User: What surface of this Muribaculaceae lysozyme does the 90-residue minibinder cover?
Target sequence: MNLTNEIRAKMMQWEGCRLKAYRCPAGVLTIGYGHTGPIVTEGMMITAPQAVALFNGDVDKFARSVEASLQGVTLKQKQFDALVSLAYNIGLGGLKKSTLYKKVKANPDDPTIRAEFMKHVNARVNGVLKPLPGLVKRRKAEADHYFSE
Starting binder: QRREATRRLREQYPMIRLQLAAAAEDGGVPEQNIEVLEEYIAVAEEGDPEIAEALRDLVEAVRRAERGGADTEAEQKRILRRLIRLLEER

Predicted complex (target, then binder):
């Protein structure tokens, strides 16, 4: 199952884009929509179309991993889109450990899955784990996408 | 050349339109995307000057939100809707 262009555009909005290589807080060379592959070098610059191409490659590879982890579960397109977007942000390991994932495996149409998205809103700010308004907004949008038709 | 760059940018208009729609739904463009918008302005200036003008207006609104904490969400949404219409006409 391939991601829709609608969810790709939303993910690109949430990830943001830099056309010149920079170092993330962990010190990793990064470019485009968060790409950290081996091609990234100090001082590298790319075009906007190149940034989109790198994003599509990264997200498509990640989507295949999410699909494999949910093999045997019949997902609607919008359900798949939302799960990949969530997992891209919190990590595949974070998804697989979640109650959300357990509920999806049991019944992807379980309406209580909506509230499970809202449990993944925290990040560390100066060493303190805090809910971030940007993550709350993203999780709500991902849950809305999951339950849209 | 510049004609080829304009043609390649126009090929990206369907995805750019989706990104602008996502930004409108999300309440605006993230400030880090200014570099992307500036690239689109530079390429669109000759072939699609109305799109370049609207993109400049958008960049200014994003910068005002970043610099002064001004809430430009409503202004950005108006500009984004204008841009979406312009891109659909191409």
């Amino acid at each position: 199952m391939n991601l829709t262009n609608e969810i790709r555009a939303k993910m690109m909005q949430w990830e943001g884009c830099r056309l010149k290589a920079y170092r993330c807080p962990a010190g990793v060379l990064t470019i485009g929509y968060g790409h950290t592959g081996p091609i990234v070098t100090e001082g590298m610059m790319i075009t906007a179309p190149q940034a989109v191409a790198l994003f599509n490659g990264d997200v498509d590879k990640f989507a295949r991993s999410v699909e494999a982890s949910l093999q045997g579960v019949t997902l609607k397109q919008k359900q798949f889109d939302a799960l990949v977007s969530l997992a891209y942000n919190i990590g595949l390991g974070g998804l697989k450990k979640s109650t959300l994932y357990k509920k999806v495996k049991a019944n992807p149409d379980d309406p209580t899955i909506r509230a499970e998205f809202m449990k993944h809103v925290n990040a560390r700010v100066n060493g303190v784990l805090k809910p971030l308004p940007g993550l709350v907004k993203r999780r709500k949008a991902e849950a809305d996408h999951y339950f849209s038709e | 050349q510049r004609r080829e760059a304009t043609r390649r940018l126009r090929e990206q208009y369907p995805m750019i339109r989706l990104q602008l729609a996502a930004a409108a739904e999300d309440g605006g463009v993230p400030e880090q995307n200014i570099e992307v918008l500036e690239e689109y302005i530079a390429v669109a200036e000759e072939g699609d000057p109305e799109i370049a003008e609207a993109l400049r207006d958008l960049v200014e609104a994003v910068r005002r939100a970043e610099r002064g904490g001004a809430d430009t969400e409503a202004e950005q949404k108006r500009i984004l809707r204008r841009l979406i219409r312009l891109l659909e006409e191409r």

Model: It covers the target's first helix, from N5 to Q13, the following loop through L19, and a neighboring patch around T47 and A48, with Y33 and K137 also in reach. The binder's first helix lies along the target's helix, while its loop and second helix meet the target's loop and the A48 patch. All structures and binding effects here are computational estimates that only experiments could confirm.

User: What happens with D26Y in the binder's first helix and Q32D in its loop?

Model: Predicted affinity falls sharply. D26 forms a salt bridge with target K137 and a hydrogen bond with Q13. Tyrosine gives these up and rests against W14 and K137. D32 still touches target G16 but loses R18, which binder E35 now meets. Losing the charge pair is a plausible cause, though either mutation could contribute.

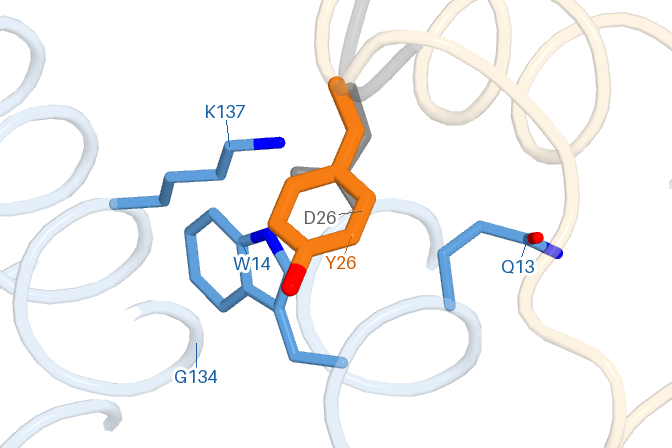
D26Y beside target Q13, W14 and K137, with the old side chain gray, the new one orange and target residues blue. Throughout, dashed lines are the polar contacts of just the one model drawn; the discussion ignores those that don't recur across predictions.

User: What about Q19R in the first helix with Y40R in the second?

Model: There is a large decrease in predicted affinity, and the binder cannot be placed reliably. Originally Q19 lies against target A9 and M12 and hydrogen-bonds to Y33, while Y40 covers A48. These largely nonpolar spots may suit long, charged arginines poorly.

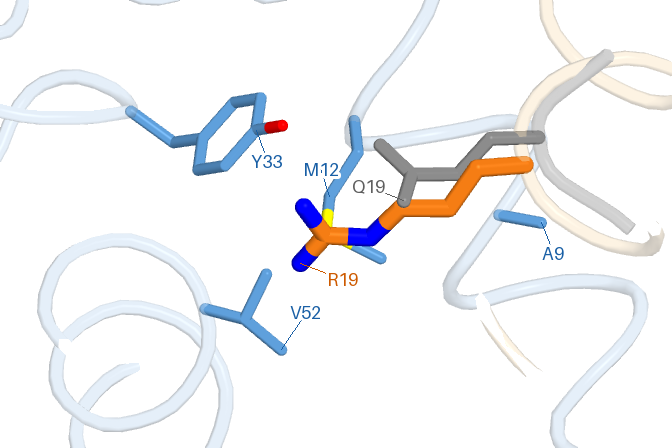
Q19R near target A9, M12 and Y33, with the variant laid onto the earlier design's pose.

User: And I51L, in the third helix?

Model: Predicted affinity is essentially unchanged. Neither isomer keeps up any contact with the target, so the starting design remains the running best.

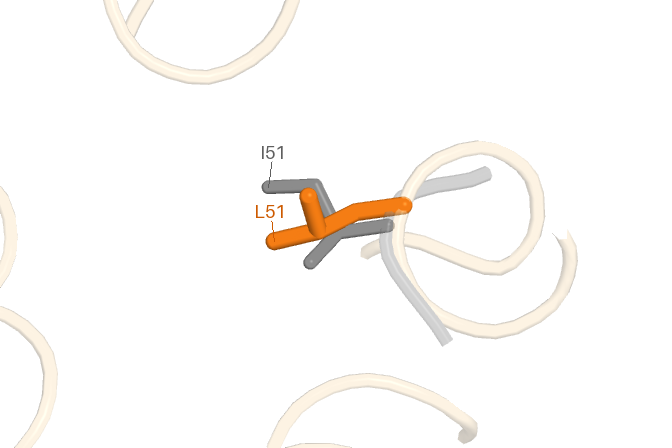
I51L, with no target residue close enough to draw.

User: How does A22S in the first helix fare alongside Y40F?

Model: Predicted affinity falls steeply, leaving the binding arrangement uncertain. A22 nestles against target K10 and Q13, where a serine hydroxyl might be buried without a partner. Phenylalanine keeps the ring that Y40 sets against target A48 but lacks its hydroxyl. The two effects cannot be separated.

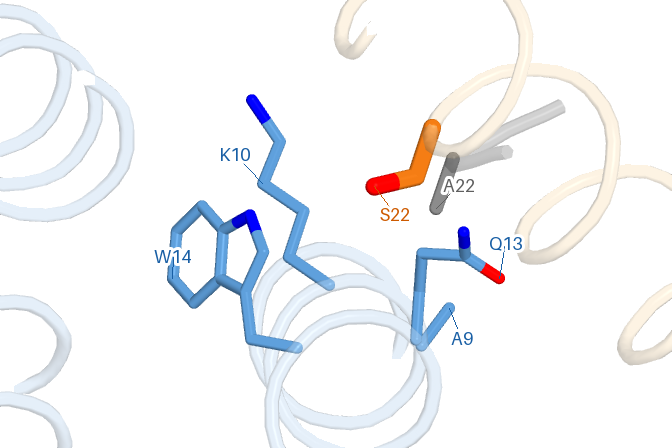
A22S near target A9, K10, Q13 and W14.

User: What does G68A do in the third helix?

Model: It leaves predicted affinity about level. Alanine generally suits helices better than glycine, but neither engages the target from here, and the mutation is not kept.

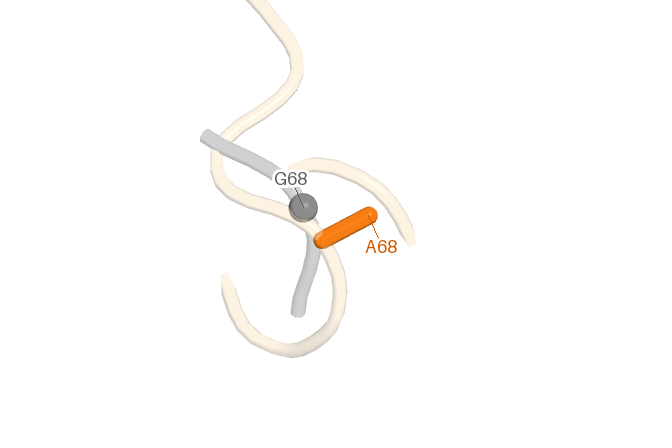
G68A, with no target residue in drawing range.

User: What about A21K in the first helix with E39D in the second?

Model: Predicted affinity rises, and this variant becomes the running best, carrying both mutations forward. Position 21 makes no lasting target contact with either residue. D39, like the longer glutamate, sits against target L19, T47 and A48 and hydrogen-bonds to the A48 backbone. Nearby, binder E35 takes over from Q32 in touching target R18, and binder V36 loses L19. These small shifts do not clearly explain the gain or assign it to one mutation.

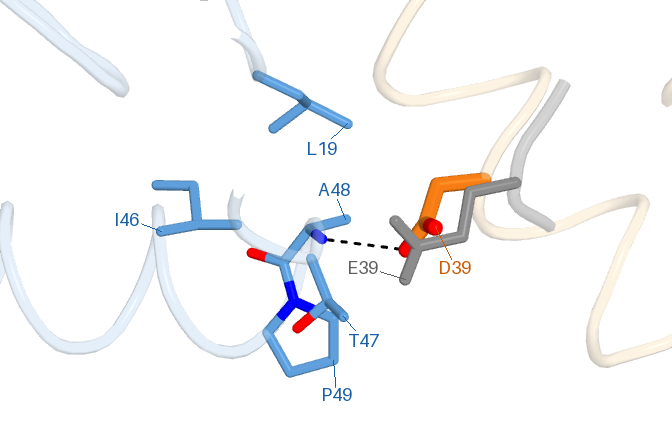
E39D among target L19, T47, A48 and P49.

User: On that background, how do L18M and A23K in the first helix do?

Model: They bring a large fall in predicted affinity, with no dependable model of the complex. In the running best, L18 leans on target N5 and A23 only grazes Q13. Lysine might crowd that spot, or flexible methionine might fit less well than leucine.

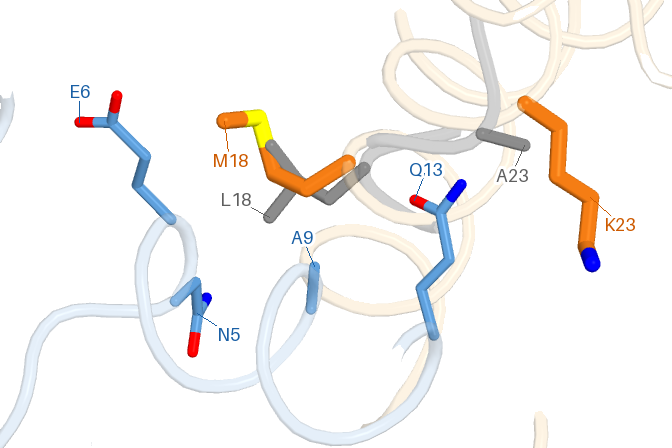
L18M and A23K near target N5, E6, A9 and Q13.

User: And D39A alone?

Model: Predicted affinity decreases. Alanine loses the hydrogen bond to the target's A48 backbone and the contacts with T47 and A48, and merely brushes L19. Binder M15 picks up target A9, evidently without compensating. This single change suggests that position 39 needs a polar side chain able to reach that backbone.

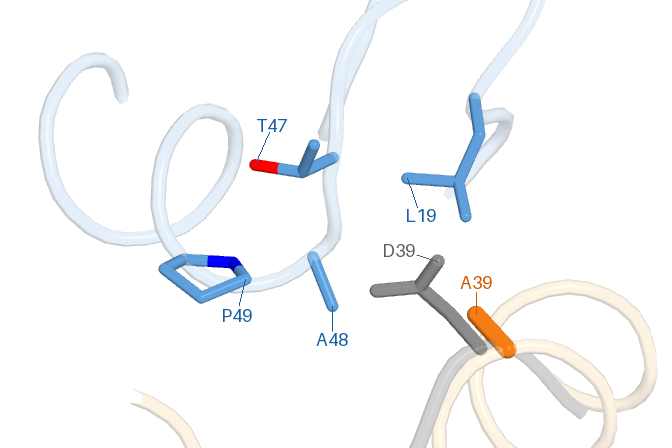
D39A beside target L19, T47 and A48.

User: What if L18M is paired with V36Y in the second helix?

Model: Predicted affinity decreases greatly. M18 meets target E6 instead of N5, and Y36 meets A48 where valine touched C17. Binder A22 and Y40 also gain contacts with target A9 and P49, respectively. The bulky ring may push the binder into a poorer seating, but L18M has not been seen alone and could share the blame.

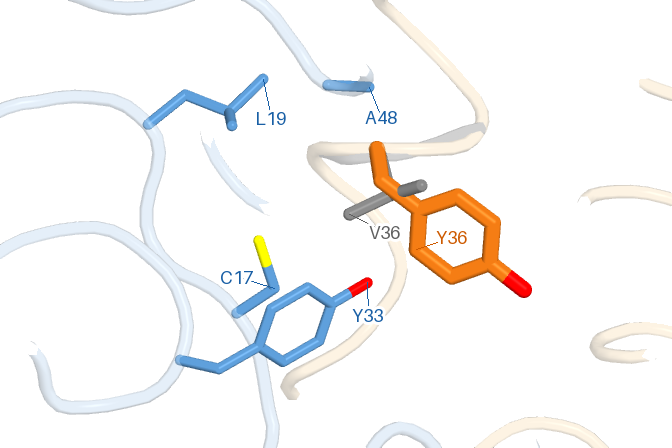
V36Y near target C17, L19, Y33 and A48.

User: What comes of D26S with N33L in the loop?

Model: Predicted affinity falls a long way, and the binder's position becomes unclear. In the running best, D26 hydrogen-bonds to target Q13 and W14 and pairs with K137, while N33 hydrogen-bonds to the C17 backbone. Serine has no charge and leucine has no polar side-chain atoms, so two polar anchors are probably weakened together.

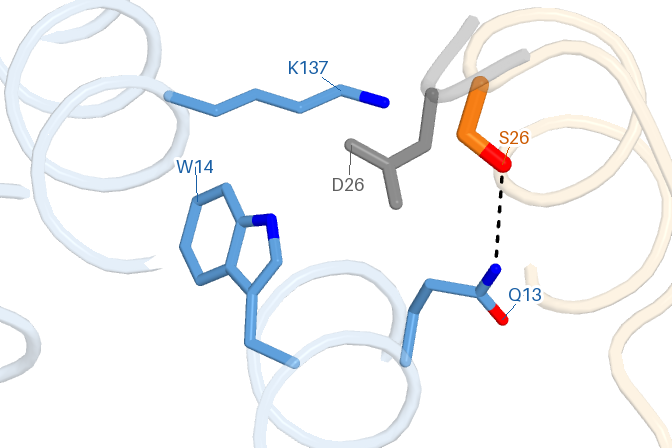
D26S beside target Q13, W14 and K137.

User: How about E35Y, in the second helix?

Model: This mutation makes predicted affinity fall. E35 forms a salt bridge with target R18 and a hydrogen bond to the L19 backbone. Tyrosine still lies against both residues but makes neither bond, and binder M15 gains target A9. A large neutral ring seems less suited than an acid to this spot beside an arginine.

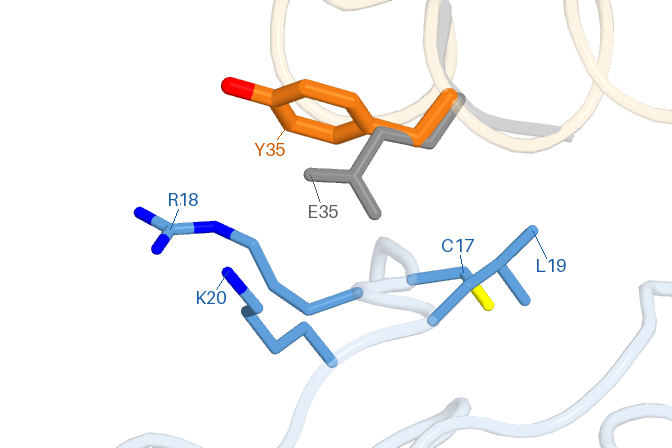
E35Y near target R18, L19 and K20.

User: And Q12R, in the first helix?

Model: Predicted affinity barely moves. Arginine touches target P49 as glutamine does. Binder Y13 gains A48 and P49 and M15 gains A9, while binder D39 loses T47 and Y40 loses A48. The gains and losses may offset each other, and Q12 stays.

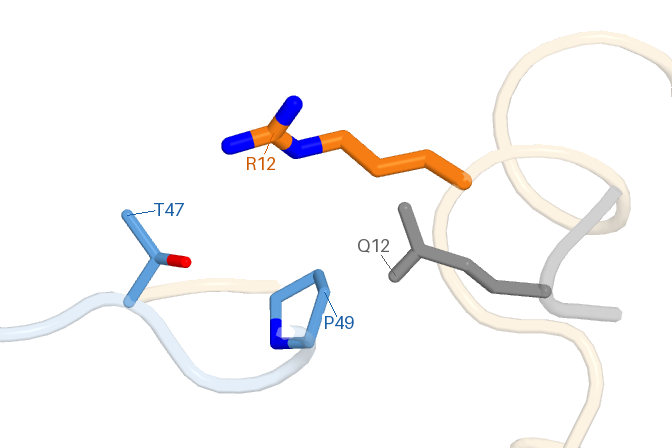
Q12R near target T47 and P49.

User: What do A23E and E35K do together?

Model: The decrease in predicted affinity is large, and no trustworthy placement emerges. Lysine replaces the acid paired with target R18, so repulsion is a reasonable suspicion. Glutamate at 23 also adds bulk and charge where alanine just skims target Q13, which may matter too.

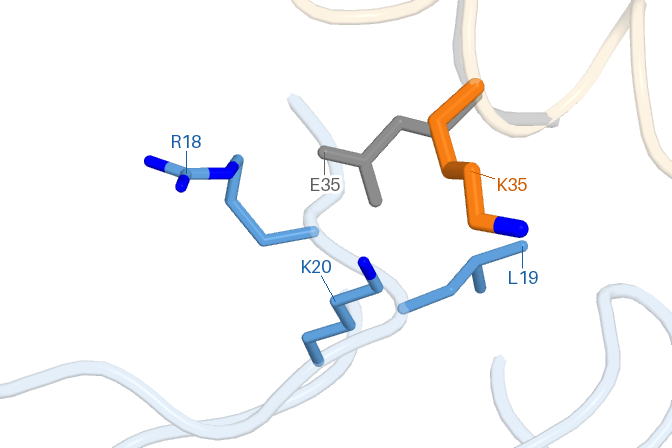
E35K near target R18, L19 and K20, with the variant laid onto the earlier design's pose.

User: What about P30N, in the loop?

Model: Predicted affinity increases, making this the running best. Proline simply rests against target Q13. Asparagine keeps that contact, hydrogen-bonds to the backbones of Q13 and W14, and bonds to Q13 through its own backbone. Proline has neither a backbone NH nor a polar side chain, so these new bonds likely explain the gain. Binder N33 also replaces Q32 against target G16.

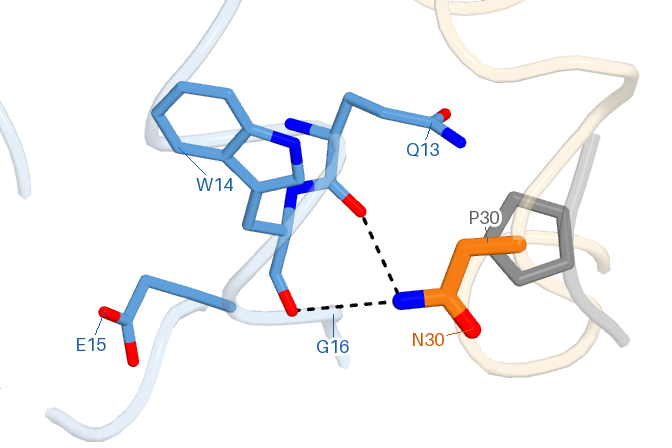
P30N beside target Q13, W14, E15 and G16.

User: With N30 in place, what does E35D do?

Model: Predicted affinity holds roughly steady. The shorter aspartate keeps only the contact with target L19, losing the R18 salt bridge and the backbone hydrogen bond. Those particular bonds therefore look dispensable. Set beside the tyrosine result, this suggests that negative charge or modest size matters more. E35 is retained.

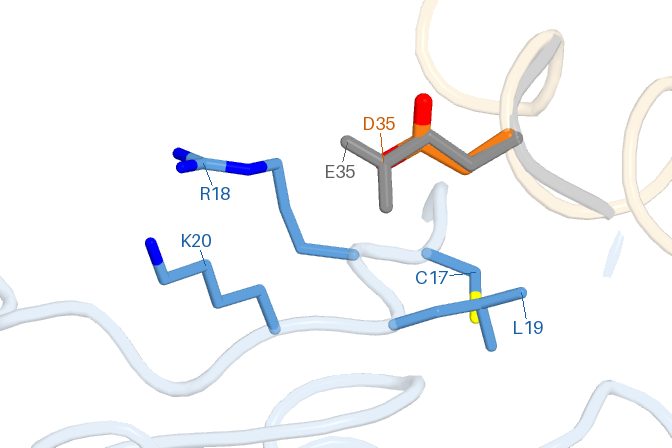
E35D near target R18, L19 and K20.

User: And Q12R on this background?

Model: Again, predicted affinity shows no real change. Both side chains touch target P49, and this time the other contacts stay put. Proline offers the added charge no partner, and the running best keeps glutamine.

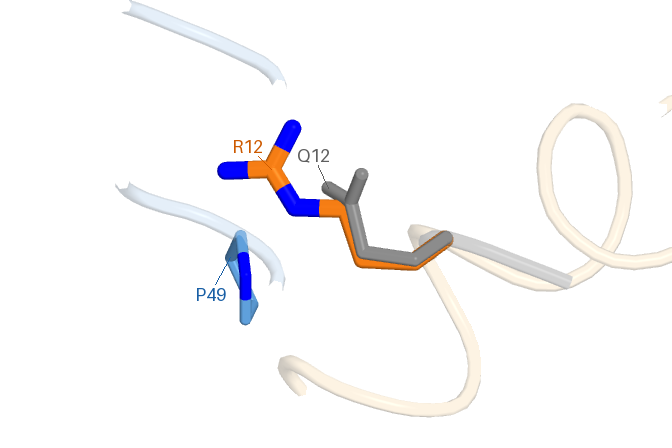
Q12R beside target P49.

User: How does D26Y fare with D39N?

Model: Predicted affinity falls. N39 preserves aspartate's contacts, including the hydrogen bond to the target's A48 backbone. Y26 lies against target Q13, W14 and K137 and keeps its backbone bond to K137, but loses the salt bridge and the Q13 hydrogen bond. Binder N30 also loses its own backbone's bond to Q13, and binder Q19 loses target M12. That points toward position 26, although removing the charge at 39 could contribute.

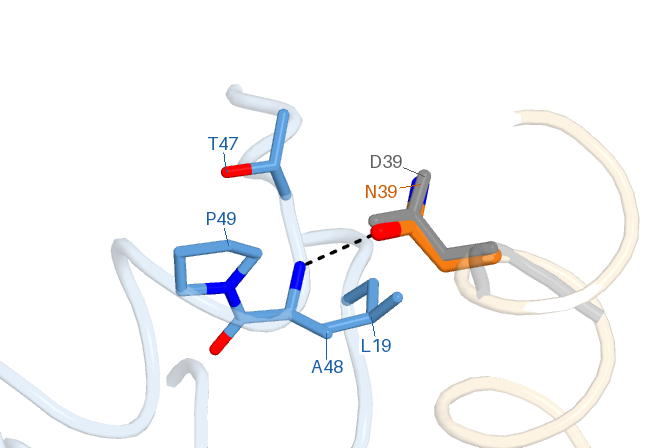
D39N among target L19, T47, A48 and P49.

User: And L18N with E35R?

Model: Predicted affinity decreases steeply, and the model settles on no convincing complex. Asparagine replaces the leucine against target N5 with a polar group less favorable to a helix. Arginine at 35 would face target R18 with a like charge. Either could be responsible.

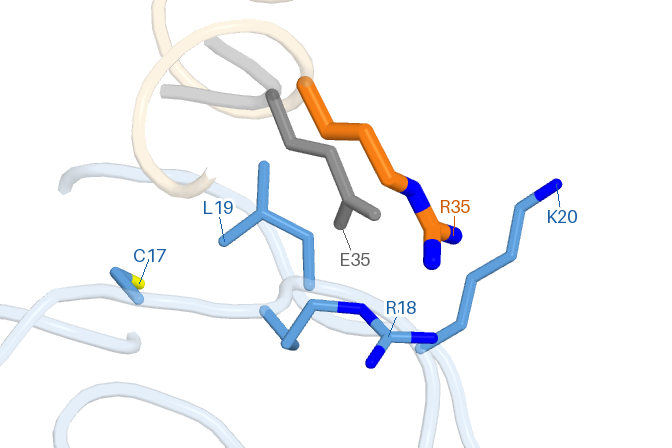
E35R near target R18, L19 and K20, with the variant laid onto the earlier design's pose.

User: Which design comes out best overall?

Model: The one carrying A21K, P30N and E39D. Its predicted affinity rises far above that of the start, and its interface is modelled with confidence.
Final binder: QRREATRRLREQYPMIRLQLKAAAEDGGVNEQNIEVLEDYIAVAEEGDPEIAEALRDLVEAVRRAERGGADTEAEQKRILRRLIRLLEER

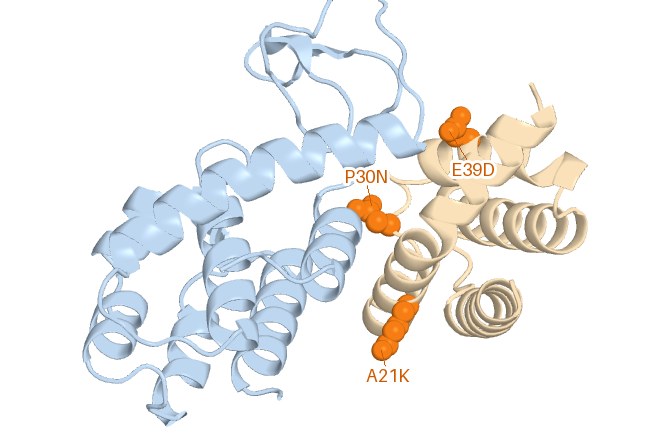
The final complex, with the target pale blue, the binder pale orange and side chains that differ from the start as orange spheres.

User: So what does this target want from a binder?

Model: The predictions favor close contact along the target's first helix, plus polar groups that bond to its exposed backbone. Binder M15, L18, Q19 and A22 cover target N5, A9, K10 and M12, with Q19 also bonding to Y33. An acid at binder 26 pairs with target K137 and bonds to Q13. In the binder's loop, G28 bonds to target Q13, while N30, Q32 and N33 bond to the target backbone between M12 and C17. Asparagine at 30 is the clearest single improvement.

On the second helix, the predictions favor either acid at 35 near target R18 and L19, and a short polar side chain at 39, with aspartate in the best design, reaching the A48 backbone. Binder V36 and Y40 cover target C17 and A48. Positions 12, 51 and 68 tolerate the substitutions tried but gain nothing.

The predictions most directly disfavor tyrosine at 35 and alanine at 39. They also warn against positive charge at 35, losing the acid at 26, enlarging 23 or 36, and replacing L18, Q19, A22, N33 or Y40, though that evidence comes only from paired mutations.